Engineer: The target is a DUF952 domain-containing protein from Haloarchaeobius: MGLILHIVPESDWDDDADEYRPPSLDEEGFIHCSKPEQVEDVANHPANDFPDDSLLVCIDESKVDADIEYEDGFPHIYGPLNTDAVASVVEFPITDEGEFGLPISVAMVEADVIKNSGT

The starting binder is a nanobody, numbered sequentially rather than by an antibody scheme: QVQLQESGGGLVQAGGSLRLSCAASGNISSINGEGWYRQAPGKERELVAGIPSSGRTNYADSVKGRFTISRDNAKNTVYLQMNSLKPEDTAVYYCAVFKKIYGGPWDYEAYWGQGTQVTVSS

Modelled complex:
């Protein structure tokens, strides 16, 4: 059990909500997530046109109420995300060249999640 | 539903340049992005350069500073300018077009060209 990440436009994230329900829940039945080592490739892939103000929702996998299934190595949350599973929400920075880069703060969040879960 | 026609491949000496073109036709509305991939013998196909509809380009580390992707929306054509070519750039180059199915980050259908050979001699 560890940290998983969800990319979301800033305008679509509500800090005050008790649960998060993106359109993919209705469209496909699950929330798309990435492991930290996957997220840059996802964000920068030409099929995925993420806005410049995108956020990383850092999720403690062990605290998610809904079922999680890994498909092709990517975590999928099969239900709404209880927001008390969210360890941190950070900006997903981009370089002057327009590429998303995983911020160092995510590595610190990941270390804390792993230490607290005993994995 | 999308047809892709690549052109511009060929044989070139190391240090030389080539410009690949990929013209898209058919049901080309709602294209979310385009990219160039390459596959060398015995290797997996890899992304070389991508350009989503926003225009934010992305490049493999091995080609940064040497290759440039661009798009001419009037011609529905994407280009790959390849400069300072090296023997390790030898591969079949494939154009790809992506159309979104749903709003999620993985929810796209990919359409591929048939490929164009690039051979860089030393």
């Amino acid at each position: 059990m560890g940290l998983i990440l969800h990319i979301v436009p800033e305008s679509d994230w509500d800090d005050d909500a008790d649960e998060y329900r993106p359109p993919s829940l209705d469209e496909e039945g699950f929330i798309h997530c990435s492991k930290p080592e996957q997220v840059e490739d996802v964000a920068n892939h030409p099929a995925n046109d993420f806005p410049d103000d995108s956020l990383l929702v850092c999720i403690d996998e062990s605290k998610v109420d809904a079922d999680i299934e890994y498909e092709d190595g990517f975590p999928h949350i099969y239900g709404p995300l209880n927001t008390d599973a969210v360890a941190s929400v950070v900006e997903f920075p981009i370089t002057d060249e327009g590429e998303f880069g995983l911020p160092i703060s995510v590595a610190m969040v990941e270390a804390d999640v792993i230490k607290n879960s005993g994995t | 539903q999308v047809q892709l026609q690549e052109s511009g491949g060929g044989l070139v000496q190391a240090g030389g340049s080539l410009r690949l073109s990929c013209a898209a036709s058919g049901n080309i509305s709602s294209i979310n992005g385009e990219g160039w991939y390459r596959q060398a013998p015995g290797k997996e196909r890899e992304l070389v350069a991508g350009i989503p509809s926003s225009g934010r380009t992305n490049y493999a580390d091995s080609v940064k500073g040497r290759f440039t992707i661009s798009r001419d929306n009037a011609k529905n054509t994407v280009y790959l300018q390849m400069n300072s070519l090296k023997p390790e750039d030898t591969a079949v180059y494939y154009c790809a077009v992506f159309k979104k199915i749903y709003g999620g980050p993985w929810d796209y259908e990919a359409y591929w060209g048939q490929g164009t050979q690039v051979t860089v001699s030393s």

Where does it sit?

Analyst: Its CDR2 meets target Asn44, Pro46 and acidic Asp49, Asp52 and Glu99, while CDR3 reaches target Glu27, Glu28, His32, Val42, His45 and Phe74. All structures and binding effects here are computed, not measured in a laboratory.

Engineer: The first round is p.Trp106Glu in CDR3, where tryptophan packs against target His32, Val42 and Phe74. What happens?

Analyst: It is predicted to be beneficial and becomes the current lead. Glutamate still touches target His32 and Phe74 and hydrogen-bonds to His32 and His76. These histidines probably favor an acceptor over aromatic bulk.

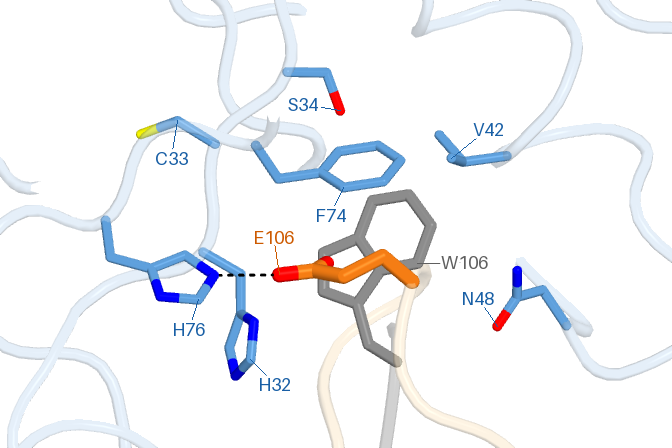
p.Trp106Glu near target His32, Phe74 and His76, with the old side chain gray, the new one orange and target residues blue. Each close-up shows one of several predicted models, with close polar atoms joined by dashes; the description keeps to bonds found in a majority of the models.

Engineer: What about p.Gly104Ser? This CDR3 glycine grazes target Glu28 and His32.

Analyst: Predicted binding is much weaker, with no reliable pose. The loop may need glycine's small size or backbone freedom.

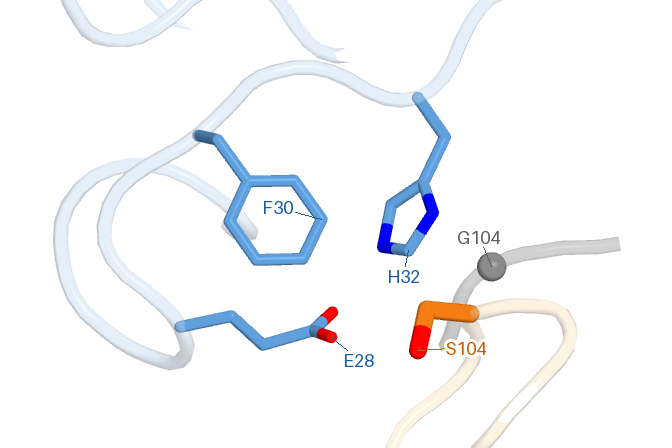
p.Gly104Ser overlaid on the earlier pose, near target Glu28 and His32.

Engineer: Next, p.Pro105Asp with p.Tyr108Leu in CDR3. Proline rests on target His32, Val42 and Phe50, its backbone bonding to Asn48. Tyrosine lies against target His45 and Ala47, hydrogen-bonding to His45.

Analyst: The pair is predicted to be strongly deleterious, and no convincing complex forms. Charge in a largely nonpolar spot or loss of tyrosine's bond could be responsible.

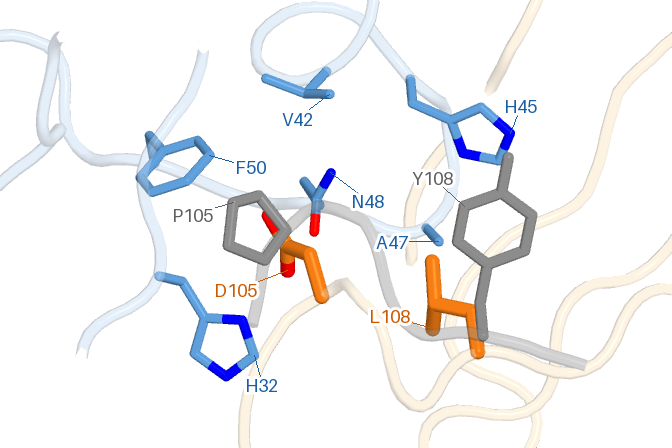
p.Pro105Asp and p.Tyr108Leu overlaid on the earlier pose, near target Val42, His45 and Phe50.

Engineer: And p.Pro52Asn in CDR2? Proline now only brushes target Pro46, Asn48 and Asp49.

Analyst: Predicted binding is stronger, so this becomes the current lead. Asparagine packs on target Pro46 and Asp49 and hydrogen-bonds to Asp49 and the Asn48 backbone. A compact amide seems to supply bonds that proline cannot.

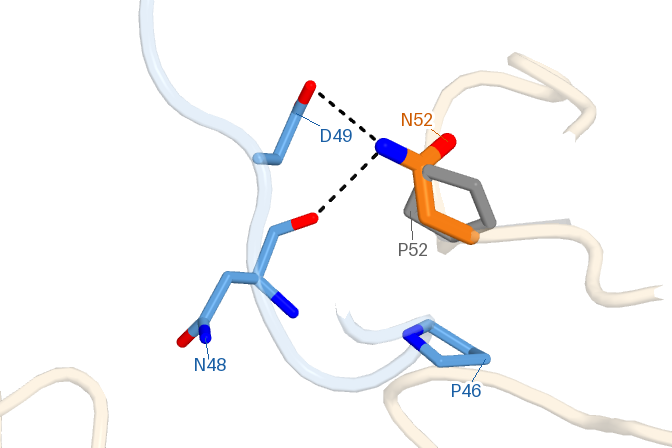
p.Pro52Asn beside target Pro46, Asn48 and Asp49.

Engineer: Now p.Glu34Arg with p.Tyr108Leu. The CDR1 glutamate hardly reaches target Pro46, and tyrosine still holds target His45 and Ala47.

Analyst: Predicted binding is far weaker, without a dependable pose. Both variants carrying binder Leu108 fare badly, which casts suspicion on it, but it never appears alone.

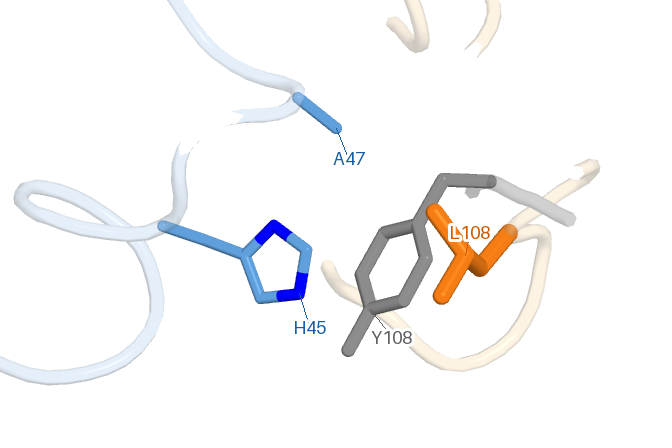
p.Tyr108Leu beside target His45 and Ala47.

Engineer: How does p.Ser54Arg fare? This CDR2 serine hydrogen-bonds to target Asp49.

Analyst: It is predicted to be highly deleterious. Arginine bonds to the target Asp49 backbone and lies along Asp49, Phe50 and Pro51, but binder Asn52 loses its bond to Asp49, and binder Lys100 its bond to target Asn48. The long side chain probably disturbs this network.

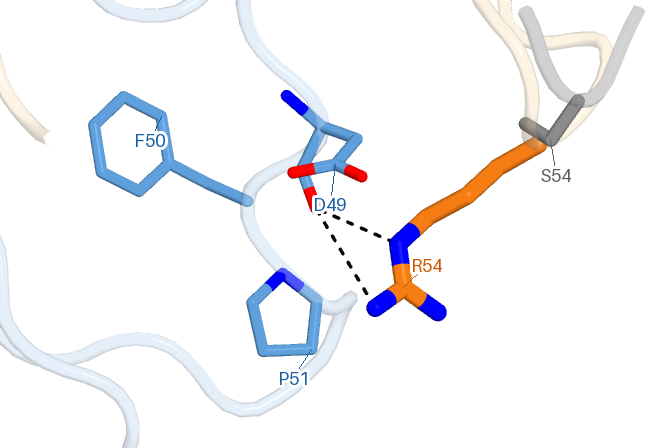
p.Ser54Arg beside target Asp49, Phe50 and Pro51.

Engineer: What of p.Gly50Leu in CDR2, where glycine scarcely contacts target Pro46?

Analyst: Predicted binding is weaker. Leucine packs on target Pro46, but binder Phe98 leaves target Ala47 and binder Asp107 loses a hydrogen bond to target His32. Added bulk may shift the binder's seating.

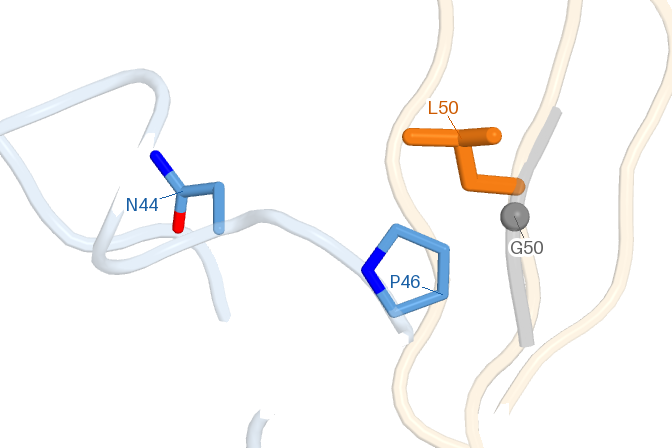
p.Gly50Leu near target Asn44 and Pro46.

Engineer: Then p.Asn32Ser in CDR1. Asparagine now only skims target Pro46 and Ala47.

Analyst: It is predicted to be neutral and is not kept. Serine packs on target Ala47, while binder Asp107 loses its bond to target His32. The position seems peripheral.

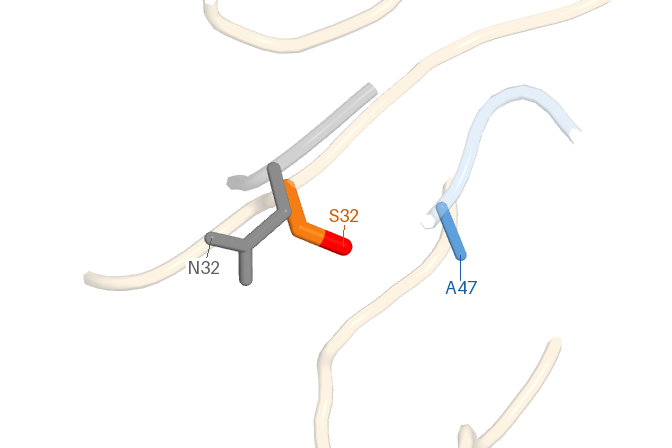
p.Asn32Ser beside target Ala47.

Engineer: This round pairs p.Asn58His in CDR2 with p.Gly103Pro in CDR3. Asparagine leans on target Glu99, and glycine grazes target Glu28.

Analyst: Together they are predicted to be beneficial, and both enter the current lead. Histidine packs on target Asn44 and Glu99 and hydrogen-bonds to Glu99. Proline just brushes target Glu27 but may stiffen the loop. Either could explain the gain.

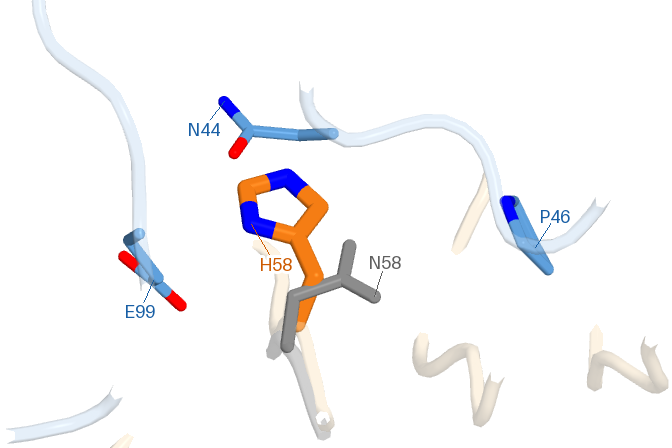
p.Asn58His near target Asn44, Pro46 and Glu99.

Engineer: What about p.Ser53Arg? This CDR2 serine makes glancing contact with target Pro46 and Asp49.

Analyst: Predicted binding is weaker. Arginine only grazes target Pro46 and forms no salt bridge. The contacts do not explain the loss.

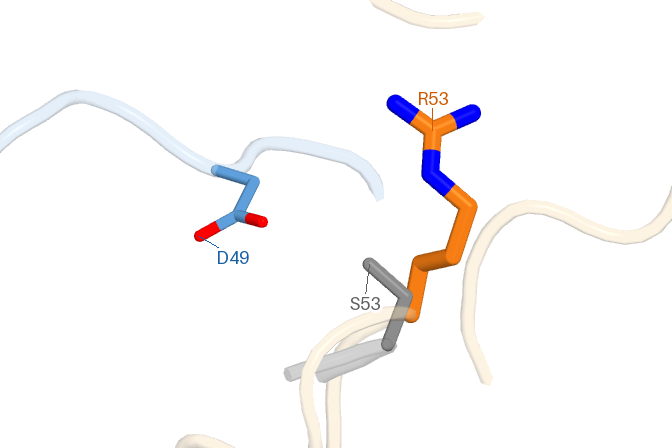
p.Ser53Arg near target Asp49.

Engineer: And p.Ser53Arg together with p.His58Asn, replacing that serine and the histidine that holds target Asn44 and Glu99?

Analyst: Predicted binding is much weaker. Asparagine bonds to the target Asn44 backbone and touches Glu99 without bonding to it, while binder Lys100 and Pro105 lose their bonds to target Asn48. The drop exceeds that with arginine alone, suggesting histidine helps in this background.

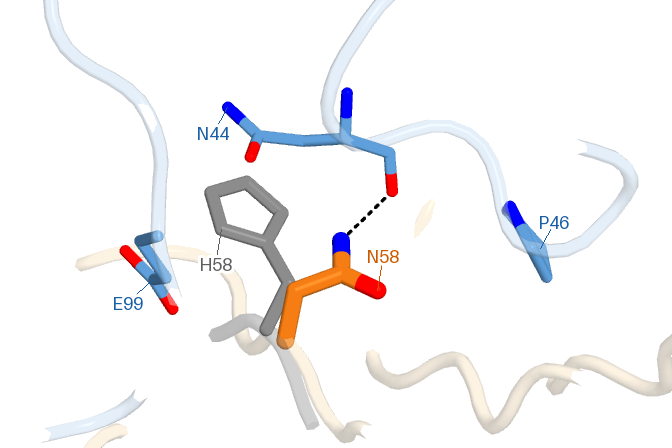
p.His58Asn near target Asn44, Pro46 and Glu99.

Engineer: Next come p.Pro105Tyr and p.Tyr108Trp. Proline sits on target His32, Val42 and Phe50, and tyrosine on target His45 and Ala47.

Analyst: The pair is predicted to be deleterious. Binder Tyr105 keeps proline's contacts and adds bonds to target His6 and the Ile7 backbone. Binder Trp108 keeps the packing but lacks the bond to target His45. That loss or crowding may outweigh the additions.

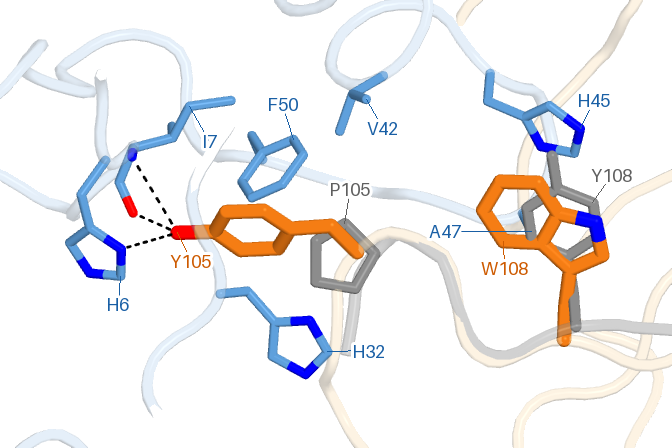
p.Pro105Tyr and p.Tyr108Trp near target His6, Ile7, His32 and His45.

Engineer: How about p.Asn52Tyr? Asparagine packs on target Pro46 and bonds to Asp49 and the Asn48 backbone.

Analyst: It is predicted to be strongly deleterious. Tyrosine spreads over target His45, Pro46, Asn48 and Asp49 and bonds to the Asn44 backbone. Both asparagine bonds vanish, as does binder Tyr59's backbone bond to target Glu99. A small polar residue apparently fits better.

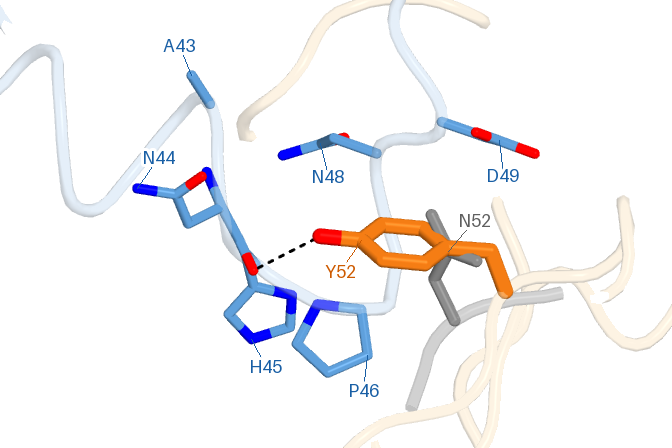
p.Asn52Tyr beside target Asn44, Pro46, Asn48 and Asp49.

Engineer: What does p.Gly50Leu do in the current lead, where glycine still barely reaches target Pro46?

Analyst: Predicted binding is far weaker, this time with no credible pose. Losses in two backgrounds suggest there is little room here.

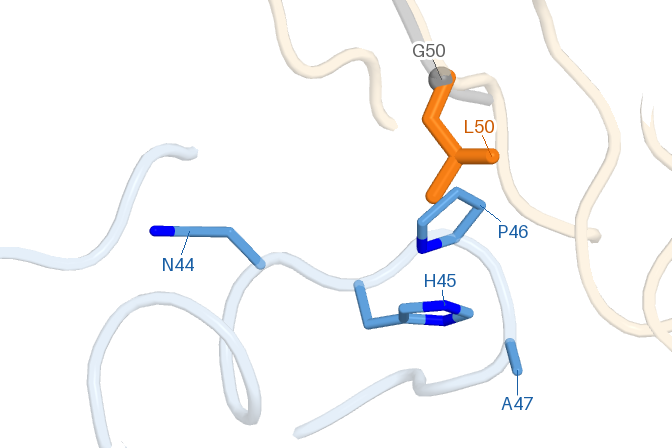
p.Gly50Leu overlaid on the earlier pose, near target Asn44 and Pro46.

Engineer: Now p.Arg56Lys with p.Tyr102Leu. The CDR2 arginine salt-bridges target Asp52, bonds to the Phe50 backbone and touches Gly98. The CDR3 tyrosine rests on target Glu28.

Analyst: The pair is predicted to be neutral, so the current lead stays. Lysine keeps both polar links, and leucine still touches target Glu28. Positive charge may be what matters at binder position 56, and the ring at 102 looks dispensable.

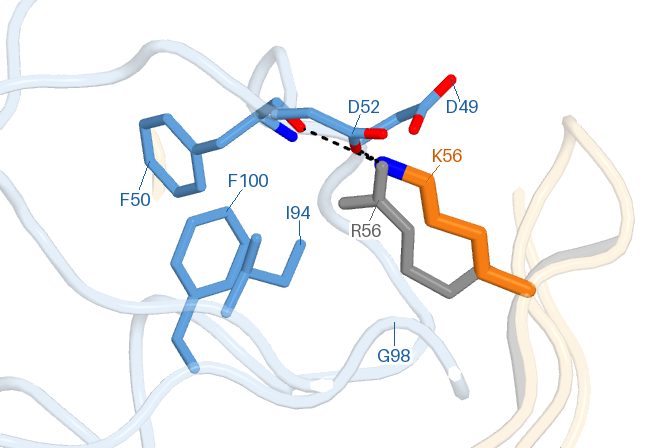
p.Arg56Lys near target Phe50, Asp52 and Gly98.

Engineer: And p.His58Asn with p.Tyr102Gly? Histidine packs on target Asn44 and bonds to Glu99, and tyrosine lies against target Glu28.

Analyst: Predicted binding is stronger, and both join the current lead. Asparagine touches target Asn44 and Glu99 without the bond. Glycine makes no lasting contact, but binder Pro103 now packs on target Ser24, Glu27 and Glu28. Glycine may let the loop settle, although neither substitution is isolated here.

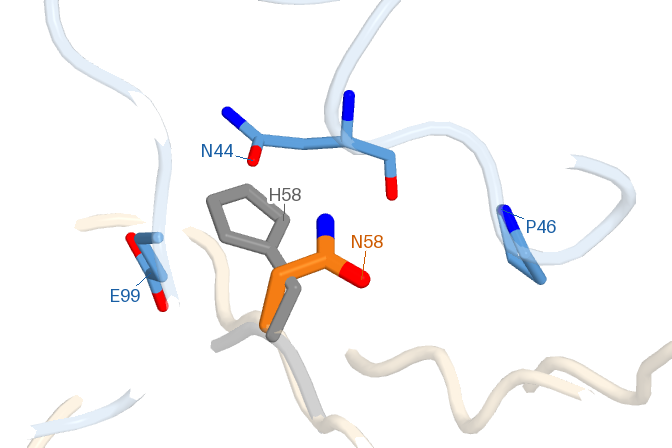
p.His58Asn near target Asn44, Pro46 and Glu99.

Engineer: What of p.Pro103Met with p.Asp107Glu in CDR3? Proline covers target Ser24, Glu27 and Glu28. Aspartate bonds to target His32, close to the like-charged Glu28.

Analyst: They are predicted to be neutral and are not kept. Methionine adds contact with target Pro23 and a backbone bond to Glu28. Glutamate retains both the bond and the unfavorable charge pairing. Binder Asn58 loses contact with target Asn44, and binder Pro105 with target His32, so gains and losses may cancel.

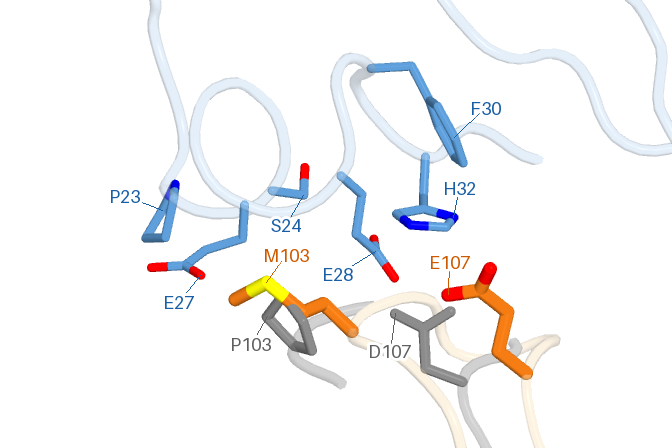
p.Pro103Met and p.Asp107Glu near target Pro23, Ser24, Glu28 and His32.

Engineer: Which design is best overall?

Analyst: The current lead, carrying p.Pro52Asn, p.Tyr102Gly, p.Gly103Pro and p.Trp106Glu, with binder position 58 back to asparagine. Its predicted binding is much stronger than the starting design's, and its interface is confidently modelled.

Its sequence is: QVQLQESGGGLVQAGGSLRLSCAASGNISSINGEGWYRQAPGKERELVAGINSSGRTNYADSVKGRFTISRDNAKNTVYLQMNSLKPEDTAVYYCAVFKKIGPGPEDYEAYWGQGTQVTVSS

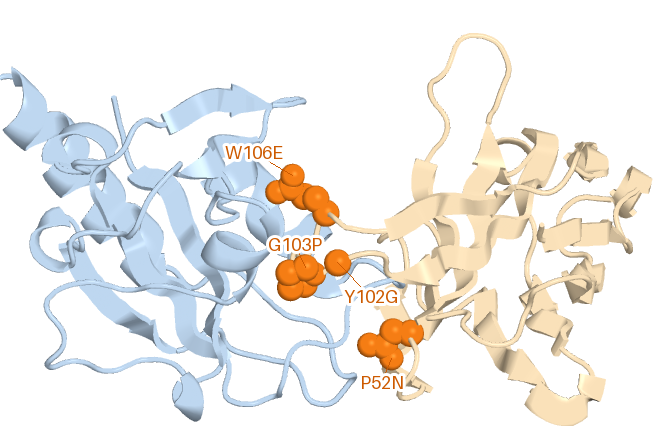
The final complex, with the target pale blue, the binder pale orange and side chains that differ from the start as orange spheres.

Engineer: So what does this target want from a binder?

Analyst: In CDR2, the predictions favor small polar Asn52 and Ser54 against target Asp49, and a positive residue at 56 facing target Asp52. Binder Asn58, Tyr59 and framework Lys64 engage target Glu99.

In CDR3, they favor Glu106 for target His32 and His76, compact Pro105 against target Val42 and Phe50, and aromatic Phe98 and Tyr108 along target His45 and Ala47, with the tyrosine's hydrogen bond intact. Binder Lys100 bonds to target Asn48, and Gly102 with Pro103 suits the target's Ser24, Glu27 and Glu28 patch.

The predictions favor keeping binder Gly50 and Gly104, and avoiding bulk at binder position 52 and arginine at 53 or 54, despite the acidic surface nearby. Larger side chains often add contacts here without improving predicted binding.